# A helical minibinder against an ECF sigma factor

The starting design was a 63-residue helical minibinder that lay against its target mainly through its third helix. The target was an RNA polymerase sigma-70 factor of the ECF subfamily, from Hyphomicrobiales.

Target sequence: MFGWRWQREKQVARLSPDLHGYASALIGDADLSFDLAQETLTKLLVTPHAPREFDDLKPYSFRMLRNLYIDYLRKQKIRMEYSTEQERVLSEIHTRSFDASDQLAVREAFKMLKESHREILFLIDVMGMKYLEVAEVMDIPKGTVMSRISRARAEMMKHLQDDPLDMGEQSRIDDAK

Starting binder: QKEINFSKFAEKVLSGIKDEEIKKEFKEYYKGLLNAKNEEEYDKYLSKIIRILLSMLFGIEEQ

Modelled complex:
Amino acid sequence: MFGWRWQREKQVARLSPDLHGYASALIGDADLSFDLAQETLTKLLVTPHAPREFDDLKPYSFRMLRNLYIDYLRKQKIRMEYSTEQERVLSEIHTRSFDASDQLAVREAFKMLKESHREILFLIDVMGMKYLEVAEVMDIPKGTVMSRISRARAEMMKHLQDDPLDMGEQSRIDDAK
Amino acid sequence: QKEINFSKFAEKVLSGIKDEEIKKEFKEYYKGLLNAKNEEEYDKYLSKIIRILLSMLFGIEEQ
Repeated sequence: MFGWRWQREKQVARLSPDLHGYASALIGDADLSFDLAQETLTKLLVTPHAPREFDDLKPYSFRMLRNLYIDYLRKQKIRMEYSTEQERVLSEIHTRSFDASDQLAVREAFKMLKESHREILFLIDVMGMKYLEVAEVMDIPKGTVMSRISRARAEMMKHLQDDPLDMGEQSRIDDAK
Repeated sequence: QKEINFSKFAEKVLSGIKDEEIKKEFKEYYKGLLNAKNEEEYDKYLSKIIRILLSMLFGIEEQ
């Protein structure tokens, strides 16, 4: 009987691209992103109490990855306290070869976002997670999820546009009546 | 003669989209964004555009 273990192995294989994508969005360093995503996938294989349904397992796994990253940052911060420079995670987004020729602007705009914006954009706009699930993964109020995703989308679009800043209060796009 | 910033952005994105159906969707959402009457309508089309761009960036199929 292959029970939960065989099902879990299939689920982990299915999660792998999504978890690596989330790690890339959350973590700027490509090596760390890969390592923590792999660690999360490995832990899921030996965690029989994790949710059995894929729709519950995915947010559970994202929270696990997020917690591993927070733990890494805490340890890294202790190590950096005797250094004169606090490390900023310089964004090195690990992207798939979605179009080698033309998507530099999208990649650069995403990399310019702060971590909280990159994370929430990925969870909502890439993964299609429900606001309540995102609130649990990110450990923030549901109301904060709603305001943050709105800001994150606006910031992303702002970075995608050629220097339109300070052209006045008017946008070419009427967003008020 | 200068081009509108938004036009250059849209052309660059469209040149990178290989799938004709996704290209058609992007054009539709871009027009919706430009013609949005209020903040709610703007946010609707903005979210659809952002989803296309990020799905391409991460290579992840939407559910």

The structures and binding effects described here were predicted by computation, and none was measured.

The binder's Leu53, Leu54, Leu57 and Phe58 covered a hydrophobic surface that included the target's Val106, Phe110, Leu121, Phe122 and Val126. Beside it, binder residues Leu46, Ser47, Ile50 and Arg51 met a charged rim around the target's Asp125 and Arg153. From the first helix, the binder's Phe9 reached target residues Met157 and Leu160. Each candidate was compared with the baseline, the best design up to that point.

## The third helix and its charged rim

N5K/R51E/M56L made the binder less likely to bind, by the model. The binder's Arg51 had formed a salt bridge with the target's Asp125, and Glu51 stayed against that residue with the same negative charge, a plausible penalty. Binder Lys5 only grazed target Gln161, and Leu56 kept little of the methionine's contact with target Gln103, so the loss could not be assigned to one change.

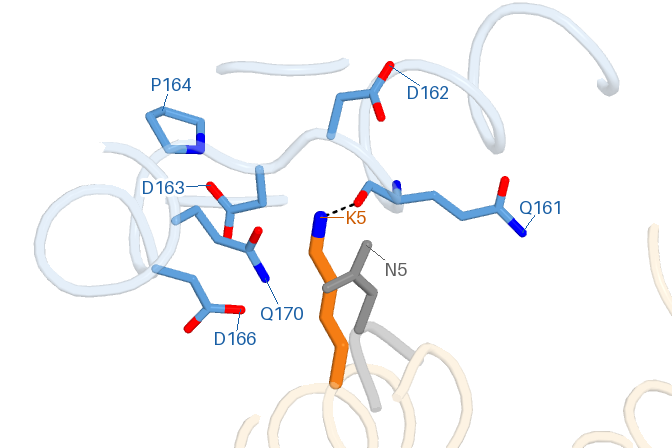
N5K near target Gln161 and Asp162, with the old side chain gray, the new one orange and target residues blue. Throughout, dashed lines are the polar contacts of just the one model drawn; some don't hold up in repeat predictions, and the text doesn't count them.

With F58L, the model judged binding more likely. The binder's Phe58 had spread across target Gly21, Ala25, Phe110, Phe122 and Val126, whereas Leu58 rested on Ser24 and Phe122. The pose shifted: binder Ile50 reached target Leu121, Phe9 reached Val106, and Ser47 formed a hydrogen bond to Asp125. Binder Arg51 lost its salt bridge but also moved clear of the target's like-charged Arg153. The smaller side chain may have let the helix seat better, and this candidate became the baseline.

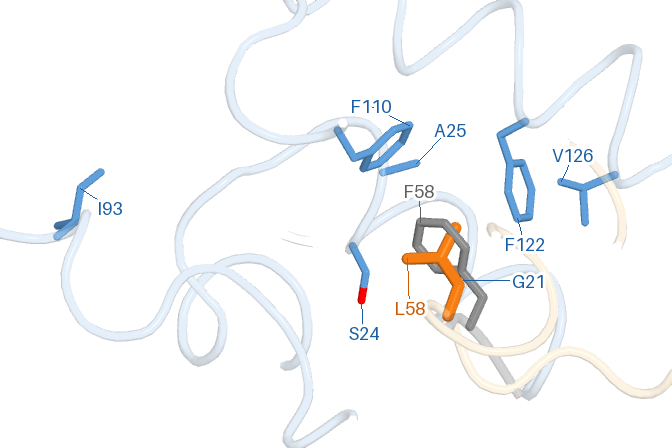
F58L among target Gly21, Ser24, Ala25, Phe110 and Phe122.

S47G left the predicted likelihood of binding about the same and was not kept. Glycine gave up the hydrogen bond to target Asp125, while the binder's Asp43 gained one to target Ser150. The serine's bond thus seemed dispensable or easily replaced.

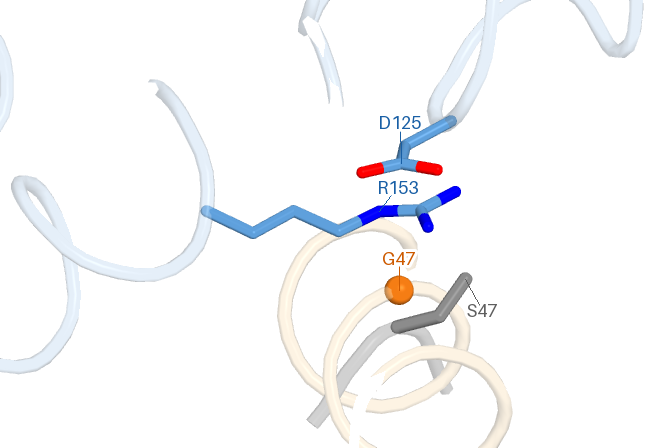
S47G beside target Asp125 and Arg153.

## The hydrophobic center and neighboring helices

The S7E/R51E/L54A candidate was far less likely to bind, by the model, and had no reliable pose. The binder's Leu54 had sat against target Phe110, Leu121 and Val126, a space alanine would leave largely empty. Glu51 again brought an acid to the position facing target Asp125, while position 7 had held no stable contact. Either of the first two effects could have mattered.

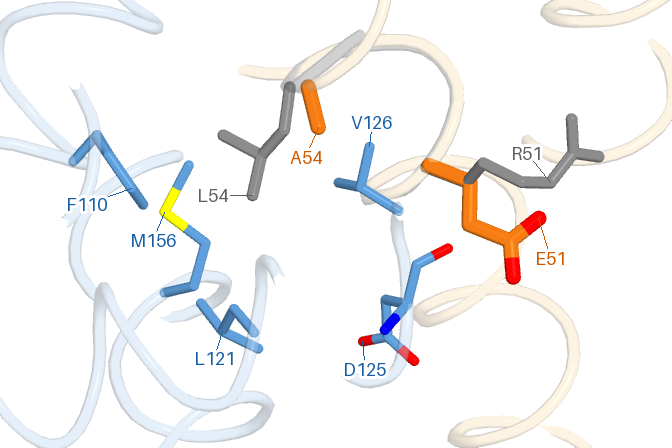
L54A and R51E near target Phe110, Leu121, Asp125 and Val126, with the variant laid onto the earlier pose.

F6Y/L46Y/L53F also made binding much less likely in the model, which could not place the binder with confidence. In the baseline, binder Leu46 lay on target Arg153 and Met157, Leu53 lay on Val106, and Phe6 had no consistent partner. Larger aromatic rings may have crowded the interface or the binder's own core.

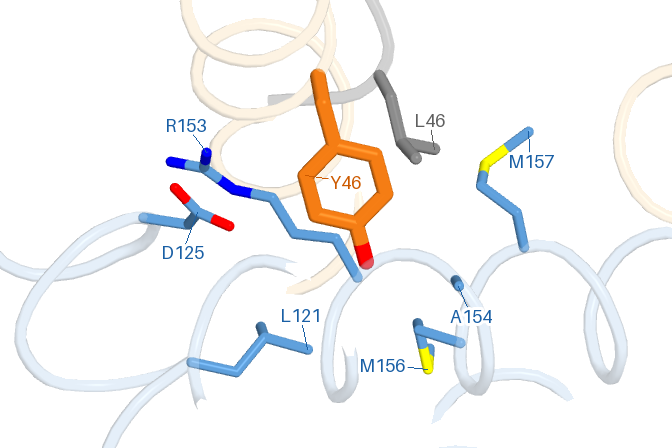
L46Y near target Arg153, Met156 and Met157.

For N5T/L54V/L58A, the predicted chance of binding fell steeply and no dependable pose emerged. Binder position 5 had been free of lasting contacts, but the two leucines had covered target Phe110, Leu121, Phe122 and Val126. Shortening both probably removed too much hydrophobic packing.

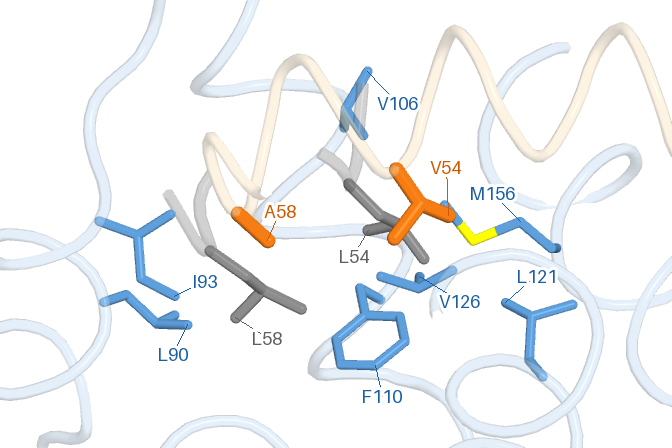
L54V and L58A with target Phe110, Leu121 and Val126.

Y30F was about as likely to bind as the baseline, by the model, and was set aside. Neither ring at this position in the binder's second helix held a contact with the target, so removing the hydroxyl had little to disturb there.

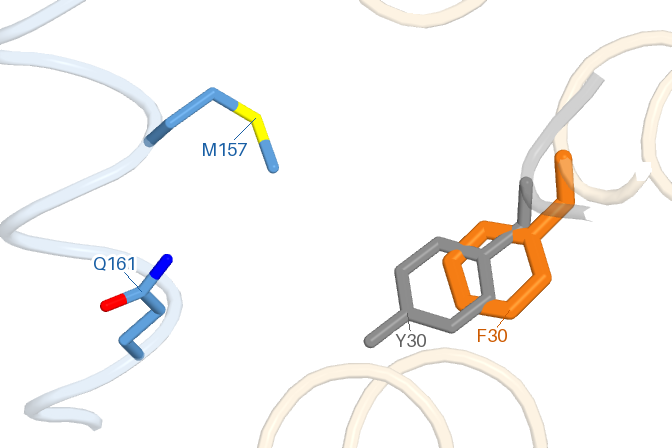
Y30F with target Met157 and Gln161.

S7I likewise made little difference to the modelled chance of binding. Binder position 7 stayed out of the interface, although the pose moved and Leu54 slipped off target Leu121. The baseline stood.

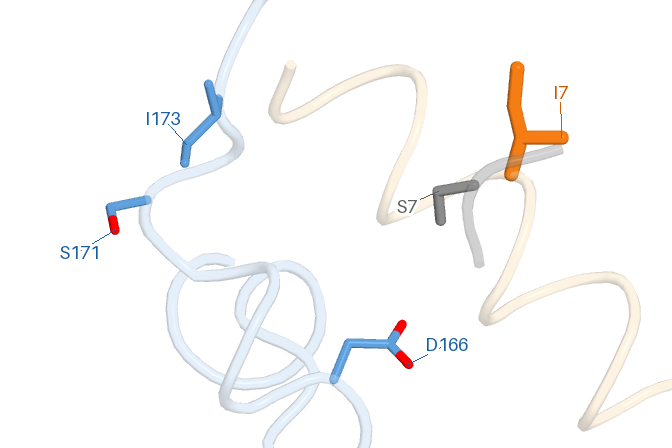
S7I with target Asp166, Ser171 and Ile173.

The model rated F6Y/D43R/L54T far less likely to bind and found no trustworthy pose. At binder position 54, threonine offered a short, polar side chain to a hydrophobic site. Arg43 added a positive charge where the aspartate had skimmed target Arg153. Both were plausible costs, and Tyr6, present in an earlier large loss, could not be cleared either.

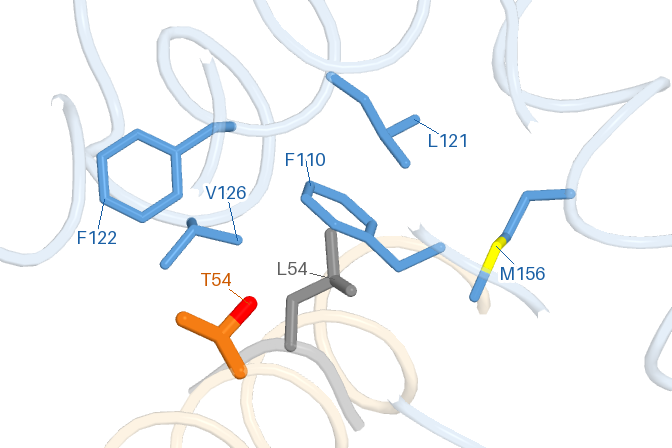
L54T facing target Phe110, Leu121, Phe122 and Val126.

## The first helix and adjoining contacts

After E11Y, binding was predicted to be about as likely as before, and the change was not adopted. Neither residue at binder position 11 engaged the target. The pose shifted and binder Phe9 left target Val106, apparently at little cost.

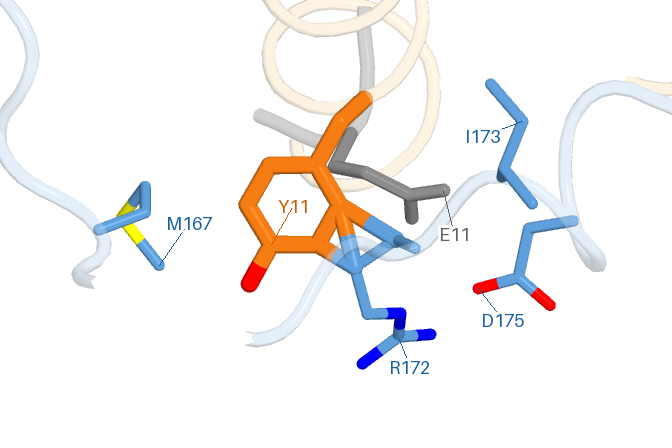
E11Y with target Met167, Arg172 and Ile173.

F9D/E11D/S47R was much less likely to bind, according to the model. The binder's Phe9 had packed against target Ala105, Val106 and Leu160, but Asp9 only brushed Leu160 and Gln161 in a shifted pose. Binder Arg47 lost the serine's hydrogen bond to target Asp125 and approached the positive Arg153, while Asp11 made no lasting contact. Lost packing and charge repulsion may both have contributed.

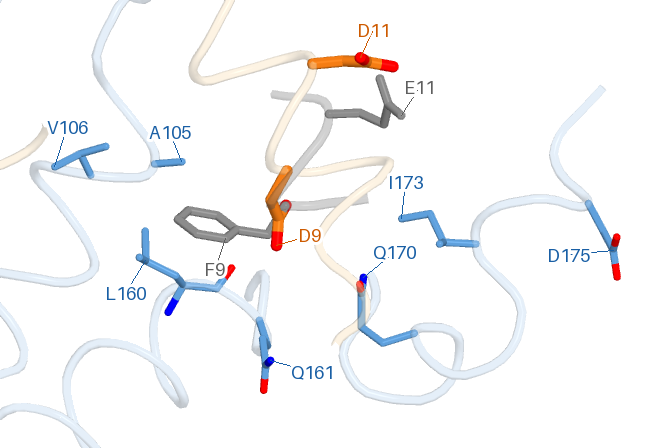
F9D and E11D with target Ala105, Val106, Leu160 and Gln161.

G16Y/I50W/L57Y brought a large drop in the predicted likelihood of binding. Binder Tyr16 gained target Asp102, but Trp50 lost Leu121 while picking up Met157. Binder Tyr57 lay on target Gln103 and Val106, giving up the leucine's contacts with Arg107 and Phe110. The bulky rings seemed to displace the helix from the hydrophobic center, though none was tested alone.

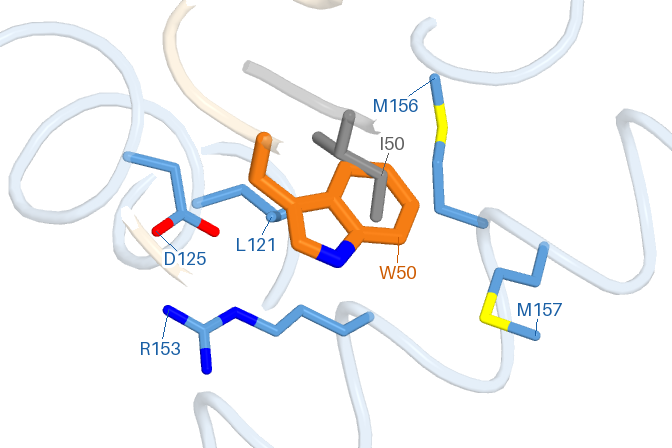
I50W among target Leu121, Asp125, Arg153, Met156 and Met157.

N5W was neither more nor less likely to bind, by the model, and was not retained. Even tryptophan found no steady partner on the target from this binder loop.

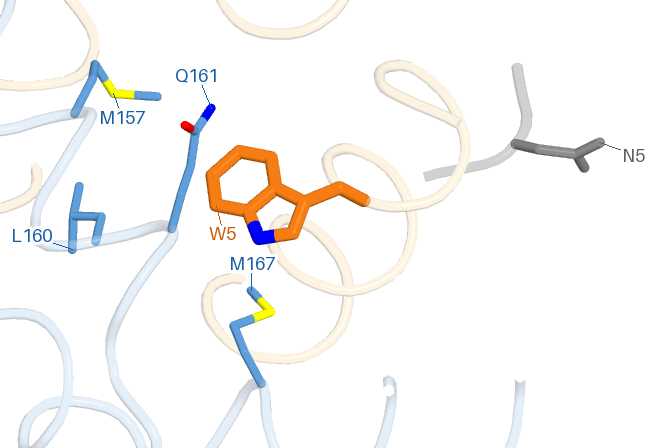
N5W with target Met157, Leu160 and Gln161, the old binder laid onto the new pose.

## The chain ends and the third helix

S15K/R51K/E62V was more likely to bind, by the model, and became the baseline. Binder Lys51 lay against target Asp125 as the arginine had, and positions 15 and 62 made no stable contacts before or after. The pose shifted and binder Phe9 left target Val106. These contacts did not explain the gain, and no single change could be credited.

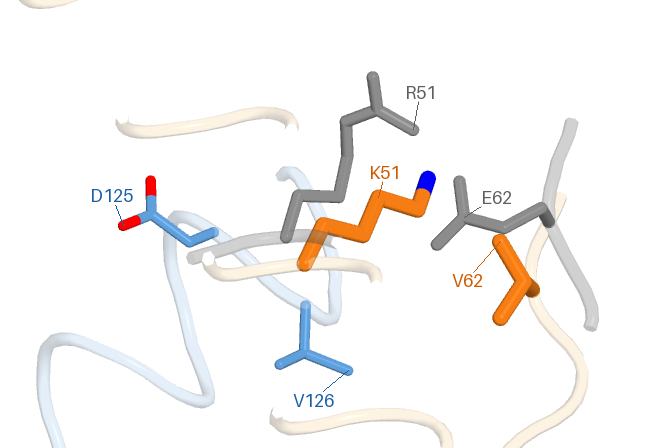
R51K and E62V with target Asp125 and Val126.

E3N left the modelled prospect of binding essentially unchanged and was dropped. Both side chains at this end of the binder remained without a regular target partner.

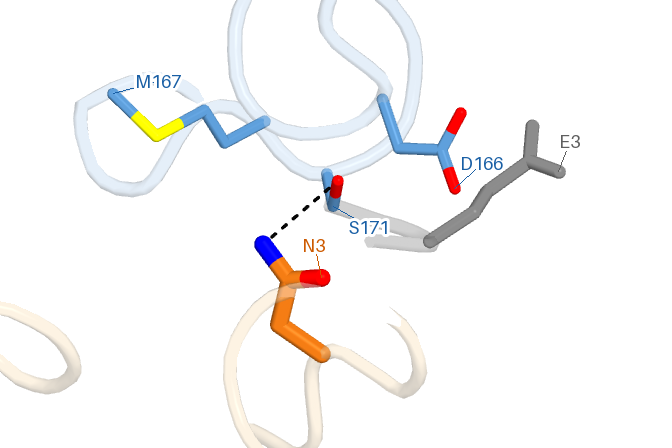
E3N with target Asp166, Met167 and Ser171, the old binder laid onto the new pose.

D43E/S47G/M56L came out about as likely to bind as the baseline in the model. The binder's longer Glu43 formed a salt bridge with target Arg153 and a hydrogen bond with Ser150. Meanwhile, binder Gly47 lost the bond to target Asp125, and Leu56 lost faint contacts with Ser97 and Gln103. These effects may have cancelled or all been small, and the baseline was kept.

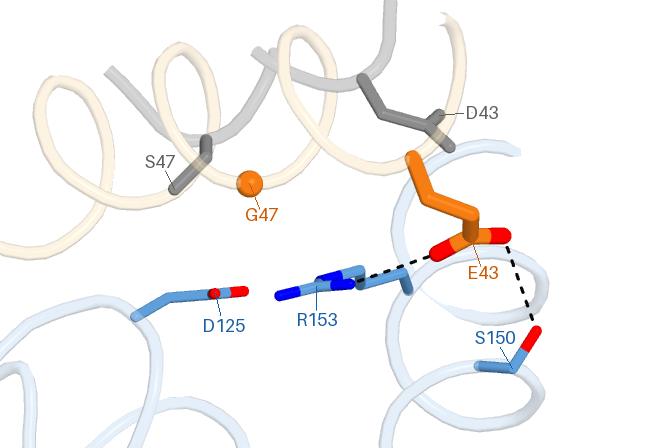
D43E and S47G beside target Asp125, Ser150 and Arg153.

L54Y lowered the predicted likelihood of binding. Binder Tyr54 kept the leucine's partners, added target Ala25 and Phe122, and hydrogen-bonded to the backbone of Arg118. However, the pose moved, separating binder Leu46, Ile50 and Lys51 from target Met157, Arg153 and Asp125, respectively. The ring's local gains apparently came at the expense of the rim.

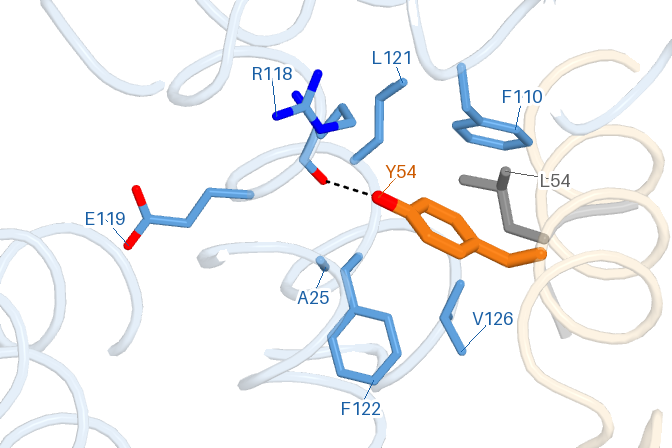
L54Y among target Phe110, Arg118, Leu121, Phe122 and Val126.

By the model, K8Y/S55V/L58W was less likely to bind. Binder Tyr8 reached target Gln170 and Val55 made only glancing contacts, while Trp58 covered the same target residues as the original phenylalanine. In the shifted pose, binder Ile50 lost target Leu121 and Asp125, and Ser47 lost its hydrogen bond. This partly reversed what F58L had brought, suggesting that a large ring here hindered the helix's seating, though the other changes may have contributed.

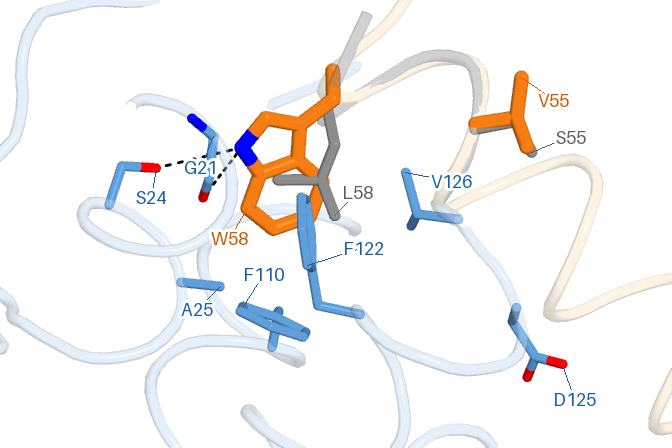
L58W and S55V with target Gly21, Ala25, Phe110, Phe122 and Val126, the old binder laid onto the new pose.

## The interface as a whole

The best design carried S15K/R51K/F58L/E62V. By the model, it was far more likely to bind than the starting design, and its interface was confidently predicted.

Final binder: QKEINFSKFAEKVLKGIKDEEIKKEFKEYYKGLLNAKNEEEYDKYLSKIIKILLSMLLGIEVQ

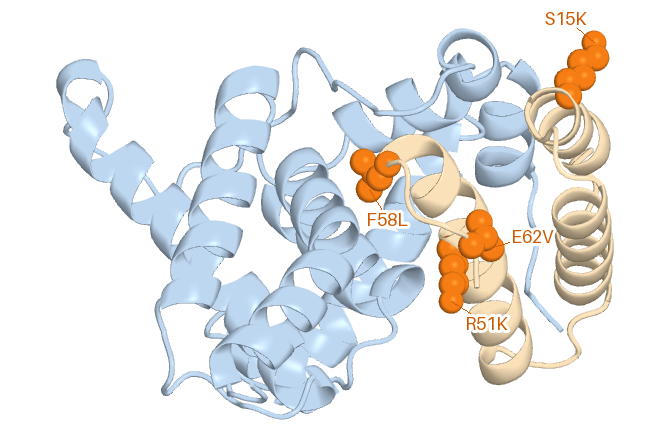
The final complex, with the target pale blue, the binder pale orange and side chains that differ from the start as orange spheres.

The predictions favored medium-sized aliphatic side chains along the third helix. Binder Leu54 sat on target Phe110, Leu121 and Val126, and Leu58 on Ser24 and Phe122. Leucine outperformed tyrosine at 54 and phenylalanine at 58 in single changes. Binder Leu46, Ile50, Leu53 and Leu57 extended this face, with Phe9 on target Leu160, although the evidence for keeping them came from combined changes.

At the edges, the favored design placed binder Lys51 and the dispensable Ser47 by target Asp125, and Lys18 in a salt bridge with target Asp102. The predictions argued against large aromatic rings on the helix's binding face and, less directly, against short or polar residues at binder position 54, acids at 9 or 51, and arginine near the target's Arg153. They favored side chains that let the whole helix settle over those that gained contacts only for themselves.